# Substitutions in a nanobody designed against tubulin-specific chaperone A

Target, tubulin-specific chaperone A from Saccharomycetales: MAPSKLDIKVKALQRLLREKTYYAKELDKQQKHLDSMKAGEGDEYEIKKQSELVAESKRMIPELEKKIETHKMELRKILDEYKGDENTELARRLI

Starting nanobody, numbered sequentially along the chain: QVQLQESGGGLVQAGGSLRLSCAASGNPFRLRNMGWYRQAPGKEREFVAAIIGDDNTDYADSVKGRFTISRDNAKNTVYLQMNSLKPEDTAVYYCASAFGDYWGQGTQVTVSS

All structures and outcomes here are computed predictions, and none comes from an experiment.

## Trial 1

Phe29→Met/Phe99→Leu is expected to make little difference, so the starting design remains the running best. In CDR1, Met29 keeps the backbone hydrogen bond to target Tyr23 and reaches Glu56, but gives up target Glu26, Gln30, Ser57 and Met60. In CDR3, Leu99 loses target Tyr23 and Met60, retains Leu64 and Lys67, and adds a backbone hydrogen bond to the lysine. Neither ring appears indispensable.

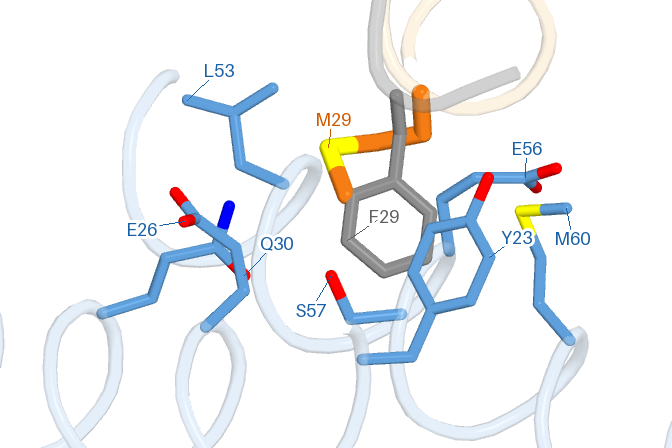
Phe29→Met near target Tyr23, Glu56 and Met60, with the old side chain gray, the new one orange and target residues blue. The close-ups each come from a single predicted structure, whose polar contacts are dashed; the text goes by what most predictions agree on, which may be fewer bonds.

## Trial 2

Arg30→Ala/Arg32→Phe, both in CDR1, is expected to hurt and is dropped. Ala30 still touches target Met60 but cannot replace the arginine's salt bridges to Glu56 and Glu63. Phe32 lies against target Tyr22, as Arg32 did. The lost charge pairing is the likelier cause, though the substitutions are not separated.

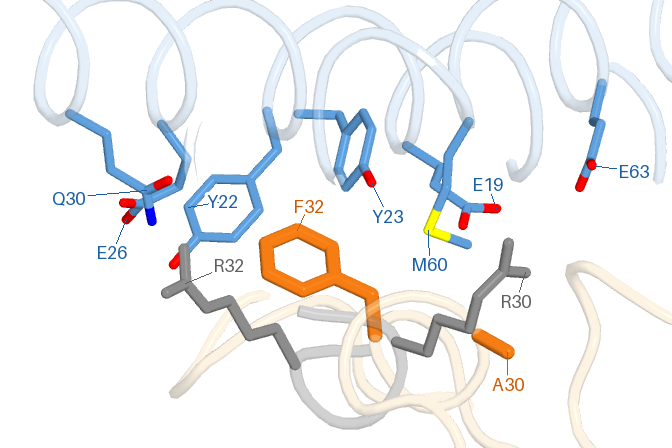
Arg30→Ala/Arg32→Phe, with target Tyr22, Met60 and Glu63.

## Trial 3

Gly53→Leu/Phe99→Leu is expected to hurt badly and is discarded. Gly53, in CDR2, only grazes target Tyr22, and the variant yields no reliable complex in which to read new contacts. Since Leu99 was tolerated in trial 1, suspicion falls on Leu53.

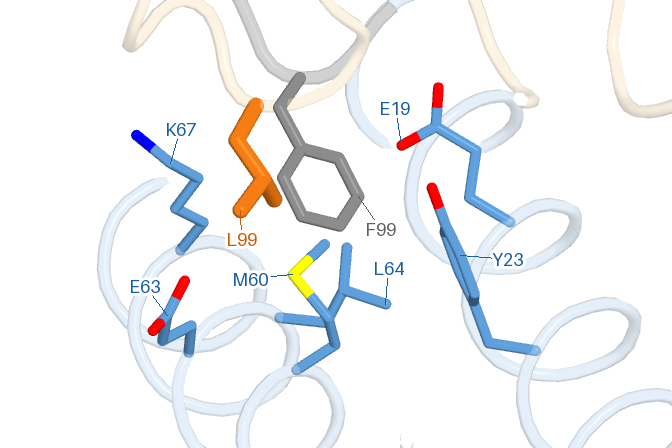
Phe99→Leu, with target Tyr23, Met60, Leu64 and Lys67.

## Trial 4

Phe29→Leu/Asn33→Ser is expected to help, and this CDR1 pair becomes the running best. Leu29 keeps the backbone bond to target Tyr23 and its contacts with Ser57 and Met60, while shifting from Glu26 and Gln30 toward Leu53 and Glu56. The shorter Ser33 donates a hydrogen bond to target Glu19, where asparagine had bonded to Tyr23. Either adjustment could account for the gain.

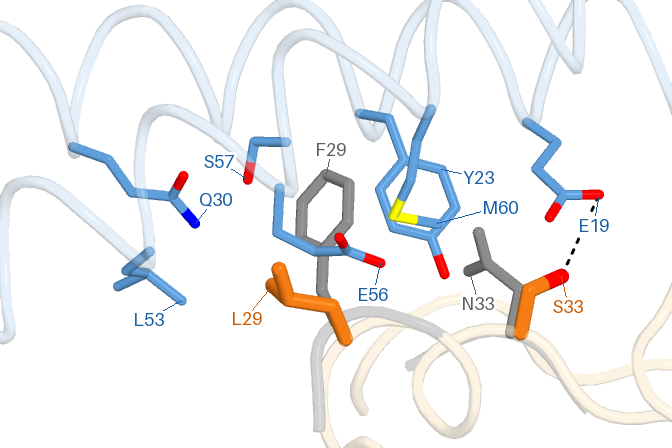
Phe29→Leu/Asn33→Ser, with target Glu19, Tyr23, Leu53 and Met60.

## Trial 5

With Ala98→Ser, no real change is expected, and alanine stays. Neither side chain at this CDR3 position engages the target consistently, so the added hydroxyl has no evident partner there.

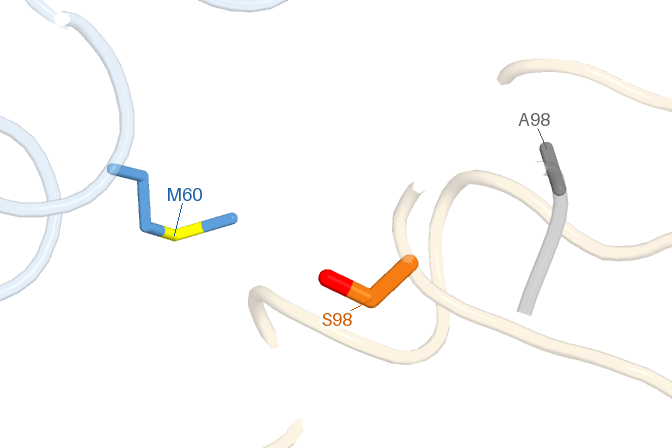
Ala98→Ser near target Met60, with the old binder superposed on the new pose.

## Trial 6

Asn56→Tyr is expected to be neutral and is not adopted. The ring extends from CDR2 to target Arg18, whereas asparagine made no lasting contact. However, binder Asp58 loses its salt bridge to that same arginine, so one interaction may simply replace another.

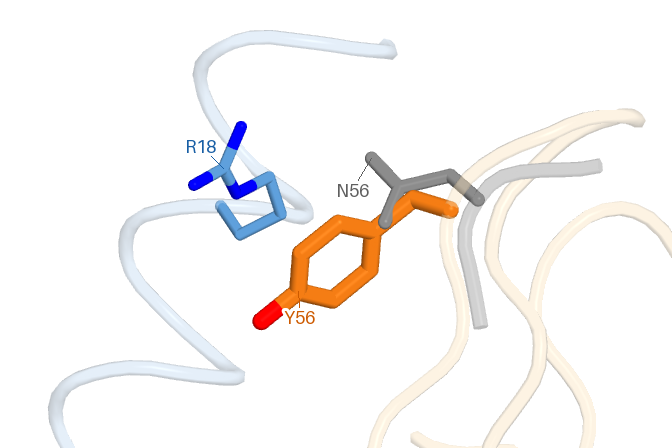
Asn56→Tyr beside target Arg18.

## Trial 7

Gly53→Leu on its own is expected to hurt severely, and glycine is retained. Leucine reaches target Tyr22 and Tyr23, but binder Arg32 loses both its hydrogen bond and its packing with Tyr22, and binder Ser33 no longer nestles against target Glu19. The side chain seems to crowd its neighbours; the loop may also need glycine's backbone freedom.

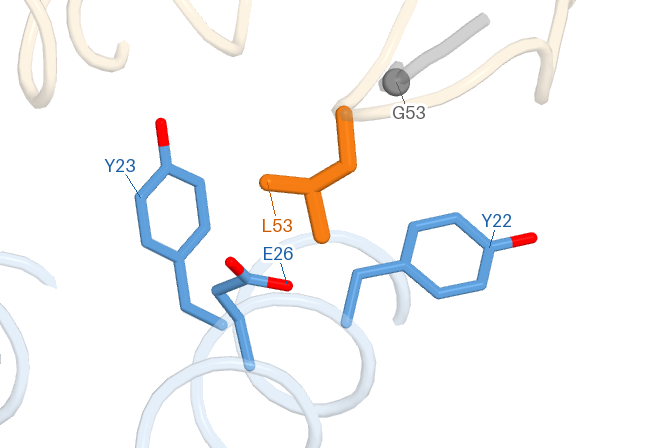
Gly53→Leu, with target Tyr22, Tyr23 and Glu26.

## Trial 8

Asn27→Tyr/Ser33→Lys is expected to hurt greatly and is rejected. The substitutions remove two CDR1 side chains that hydrogen-bond to the target, Asn27 to Glu56 and Ser33 to Glu19. No dependable arrangement of the complex emerges. Lysine may be too long for the serine's site, but the tyrosine could also be responsible.

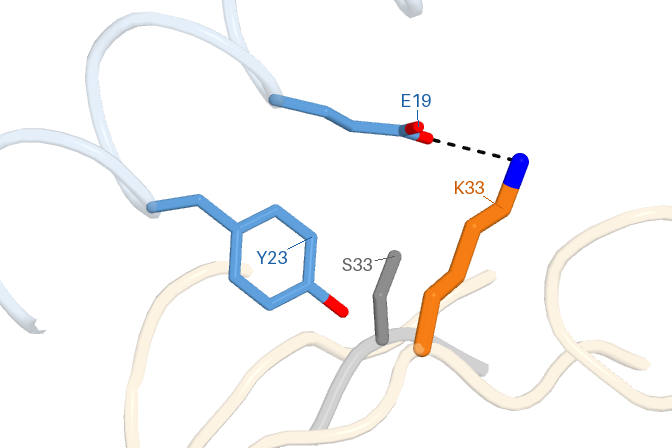
Ser33→Lys, with target Glu19 and Tyr23.

## Trial 9

Gly53→Leu/Phe99→Met is expected to hurt heavily, leaving the running best unchanged. Leu53 presses against target Tyr22, Tyr23 and Glu26, while Met99 leaves Glu19 and lies along Glu63, Leu64 and Lys67. Binder Ile52 loses target Arg18, and binder Asp101 loses its salt bridge to target Lys67. Leu53 alone was already very costly, so little can be concluded about methionine.

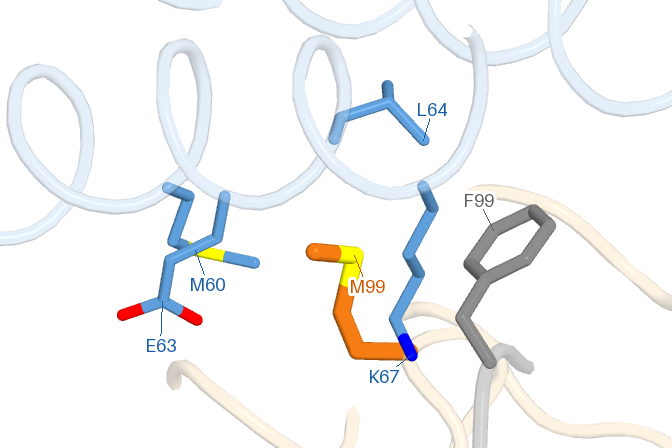
Phe99→Met near target Glu63, Leu64 and Lys67, with the old binder superposed on the new pose.

## Trial 10

Gly53→Arg is expected to hurt markedly and is set aside. Arg53 settles against target Tyr22, which binder Arg32 again relinquishes. That a charged side chain fares as poorly as a hydrophobic one suggests a problem of size or backbone geometry.

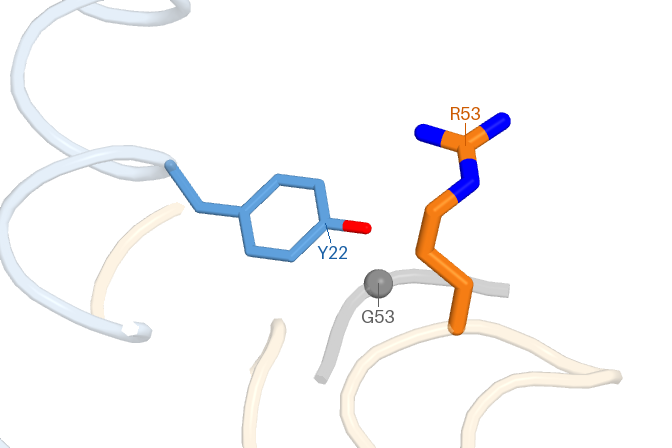
Gly53→Arg beside target Tyr22.

## Trial 11

Ile52→Tyr/Phe99→Trp is expected to hurt and is not kept. Trp99 spreads across target Tyr23, Met60, Leu64 and Lys67 and hydrogen-bonds to Glu19. In CDR2, however, Tyr52 retains only Arg18 of isoleucine's target partners, losing Glu19 and Tyr22, and binder Asp58 loses its salt bridges to target Arg15 and Arg18. The disruption in CDR2 plausibly outweighs anything the indole adds.

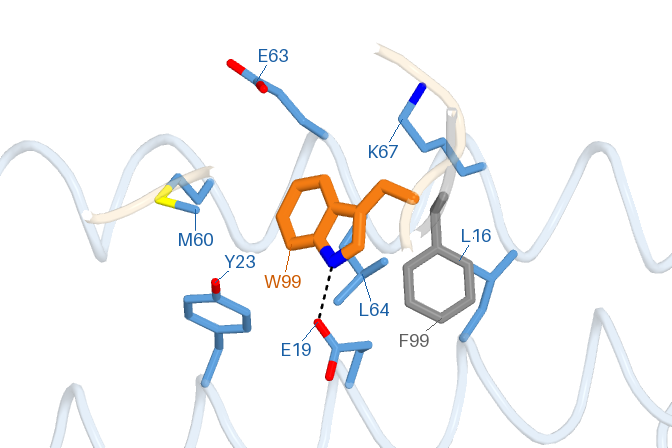
Phe99→Trp, with target Glu19, Tyr23, Met60, Leu64 and Lys67.

## Trial 12

Leu29→Phe/Ile52→Leu is expected to hurt, so both existing residues stay. Phe29 resumes its original contacts, leaving target Leu53 and Glu56. Leu52 holds target Arg18 and Glu19 but misses Tyr22, and the arginine's salt bridge passes from binder Asp58 to Asp54. Isoleucine's branching may fit better, although the reversion at 29 could equally explain the loss.

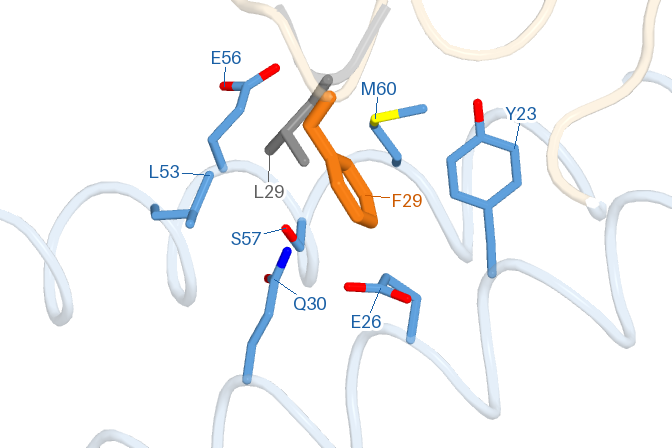
Leu29→Phe, with target Tyr23, Gln30, Leu53 and Met60.

## Trial 13

Asn56→Tyr/Asp58→Glu is expected to help and is carried forward as the running best. Tyr56 now both lies against target Arg18 and hydrogen-bonds to it. Glu58 keeps the salt bridge to target Arg15, though the one to Arg18 is absent in this model. Tyrosine alone was neutral, so the gain appears to need the longer acid, by itself or in partnership with the ring.

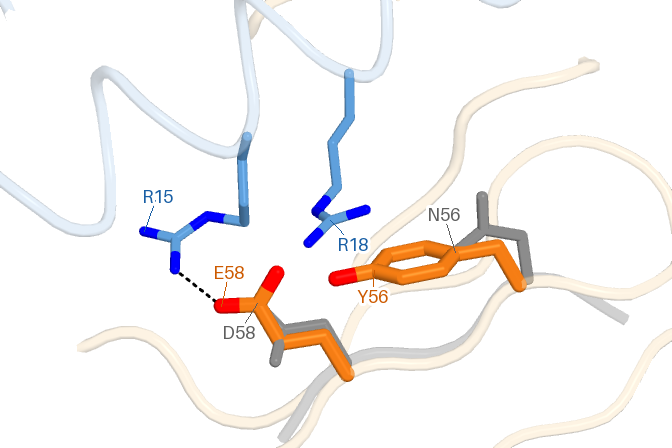
Asn56→Tyr/Asp58→Glu, with target Arg15 and Arg18.

## Trial 14

Arg32→Tyr/Tyr56→Asn is expected to hurt and is passed over. Tyr32 contacts target Tyr22, Tyr23 and Glu26 but lacks the arginine's hydrogen bond to Tyr22. Asn56 bonds to that tyrosine instead, abandoning target Arg18. Either the ring at 32 or the undoing of the Tyr56 and Glu58 pairing could be the cause.

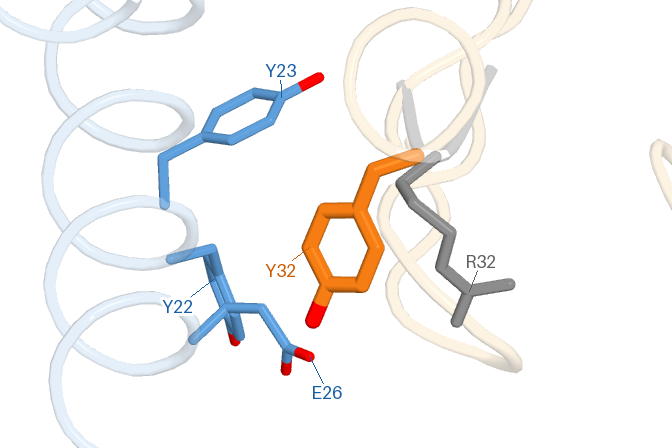
Arg32→Tyr, with target Tyr22, Tyr23 and Glu26.

## Trial 15

Glu58→Trp/Asp101→His is expected to hurt a great deal, and both acids are retained. Trp58 touches target Lys11, Gln14 and Arg18 but forfeits the salt bridge to Arg15. In CDR3, His101 removes a negative charge from beside target Glu63, at the price of the bridge to Lys67. The new packing seems a poor exchange for these ion pairs.

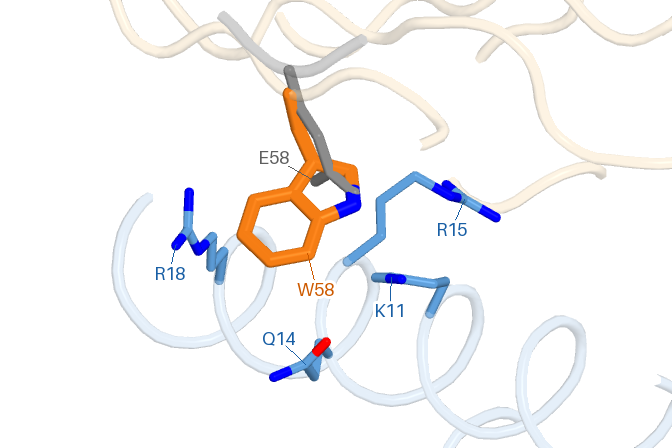
Glu58→Trp, with target Lys11, Gln14, Arg15 and Arg18.

## Trial 16

Gly100→Arg is expected to help, giving a new running best. Glycine at this CDR3 position had no persistent partner, whereas arginine forms a salt bridge with target Glu19. Alongside it, binder Phe99 gains a backbone hydrogen bond to Glu19 and binder Ala98 meets target Tyr23. The substitution is isolated, and the new charge pair is the natural explanation.

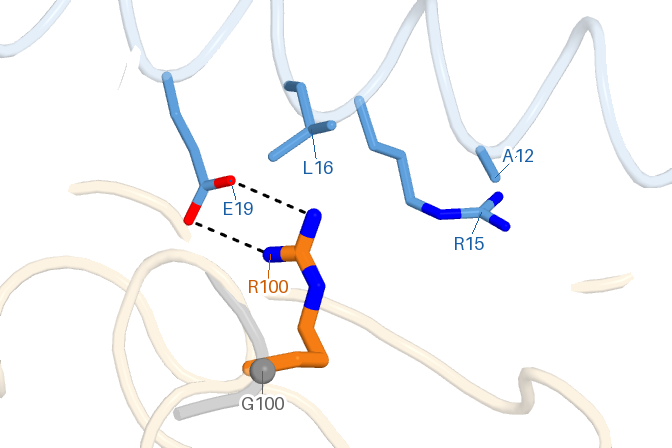
Gly100→Arg, with target Arg15, Leu16 and Glu19.

## Trial 17

Ile52→Thr is expected to hurt sharply, so isoleucine remains. It spans target Arg18, Glu19 and Tyr22, while the smaller, polar threonine only brushes Arg18. Binder Arg32 also loses its hydrogen bond to target Tyr22, and binder Ser33 and Ala98 lose their packing against target Tyr23. Ile52 probably helps seat the neighbouring loops as well as its own.

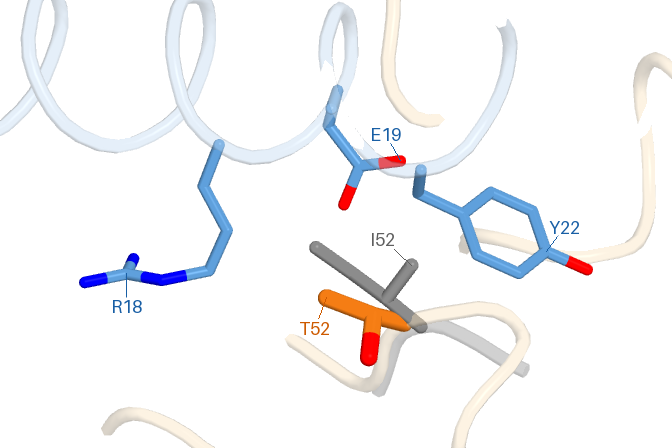
Ile52→Thr, with target Arg18, Glu19 and Tyr22.

## Trial 18

Arg30→Trp/Arg100→Leu is expected to hurt substantially and is discarded. Trp30 keeps target Met60 but loses the salt bridges to Glu56 and Glu63. Leu100 gives up target Glu19 and finds no stable replacement. The shares of the loss cannot be separated, but hydrophobic side chains seem ill suited to these acidic sites.

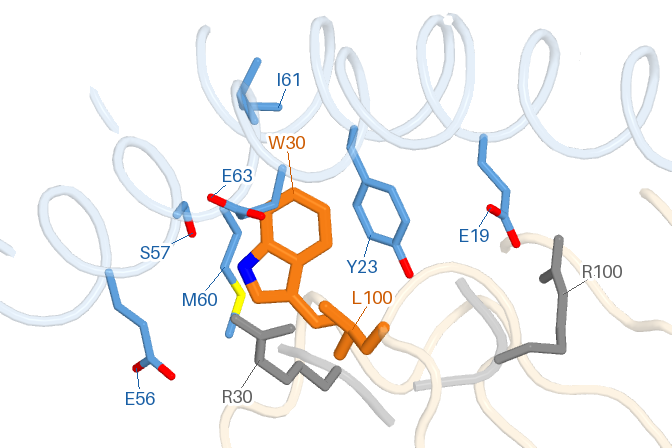
Arg30→Trp/Arg100→Leu, with target Glu19, Glu56, Met60 and Glu63.

## The final design

The best design overall comes from trial 16 and carries Phe29→Leu/Asn33→Ser/Asn56→Tyr/Asp58→Glu/Gly100→Arg. It is predicted to be far better than the start, with a confidently modelled interface.

Final nanobody: QVQLQESGGGLVQAGGSLRLSCAASGNPLRLRSMGWYRQAPGKEREFVAAIIGDDYTEYADSVKGRFTISRDNAKNTVYLQMNSLKPEDTAVYYCASAFRDYWGQGTQVTVSS

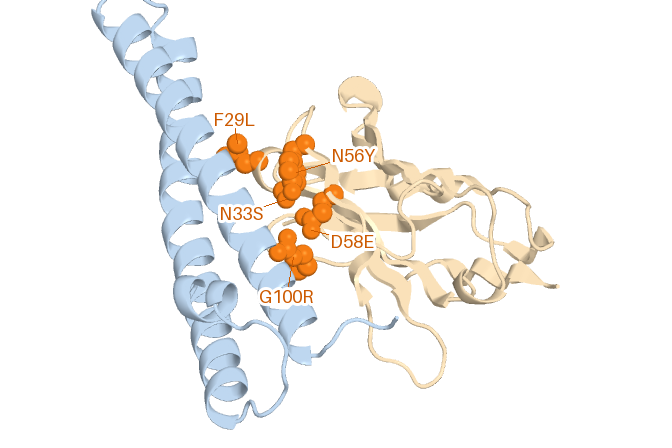
The final complex, with the target pale blue, the binder pale orange and side chains that differ from the start as orange spheres.

## What this target wants from a binder

The predictions favor matching the charges along the target's helices. Binder Arg30 pairs with target Glu56 and Glu63, and binder Arg100 with target Glu19. Binder acids face the basic residues: Glu58 reaches target Arg15 and, in the final model, Arg18, while Asp101 meets Lys67 and framework Asp61 meets Lys11.

Between these charges, the models favor well-fitted hydrophobic side chains. Binder Ile52 against target Arg18, Glu19 and Tyr22 has the clearest support. Binder Leu29 covers target Leu53 and Met60, and binder Phe99 lies across target Tyr23, Met60, Leu64 and Lys67. The favored polar contacts are a small donor at binder position 33 for target Glu19, Arg32 for target Tyr22, and Tyr56, accompanied by Glu58, for target Arg18.

The predictions argue against replacing binder Gly53 with a bulky residue, shrinking Ile52 to a polar one, or trading salt bridges for hydrophobic bulk. Extra contacts are not expected to help when they displace those of neighbouring residues.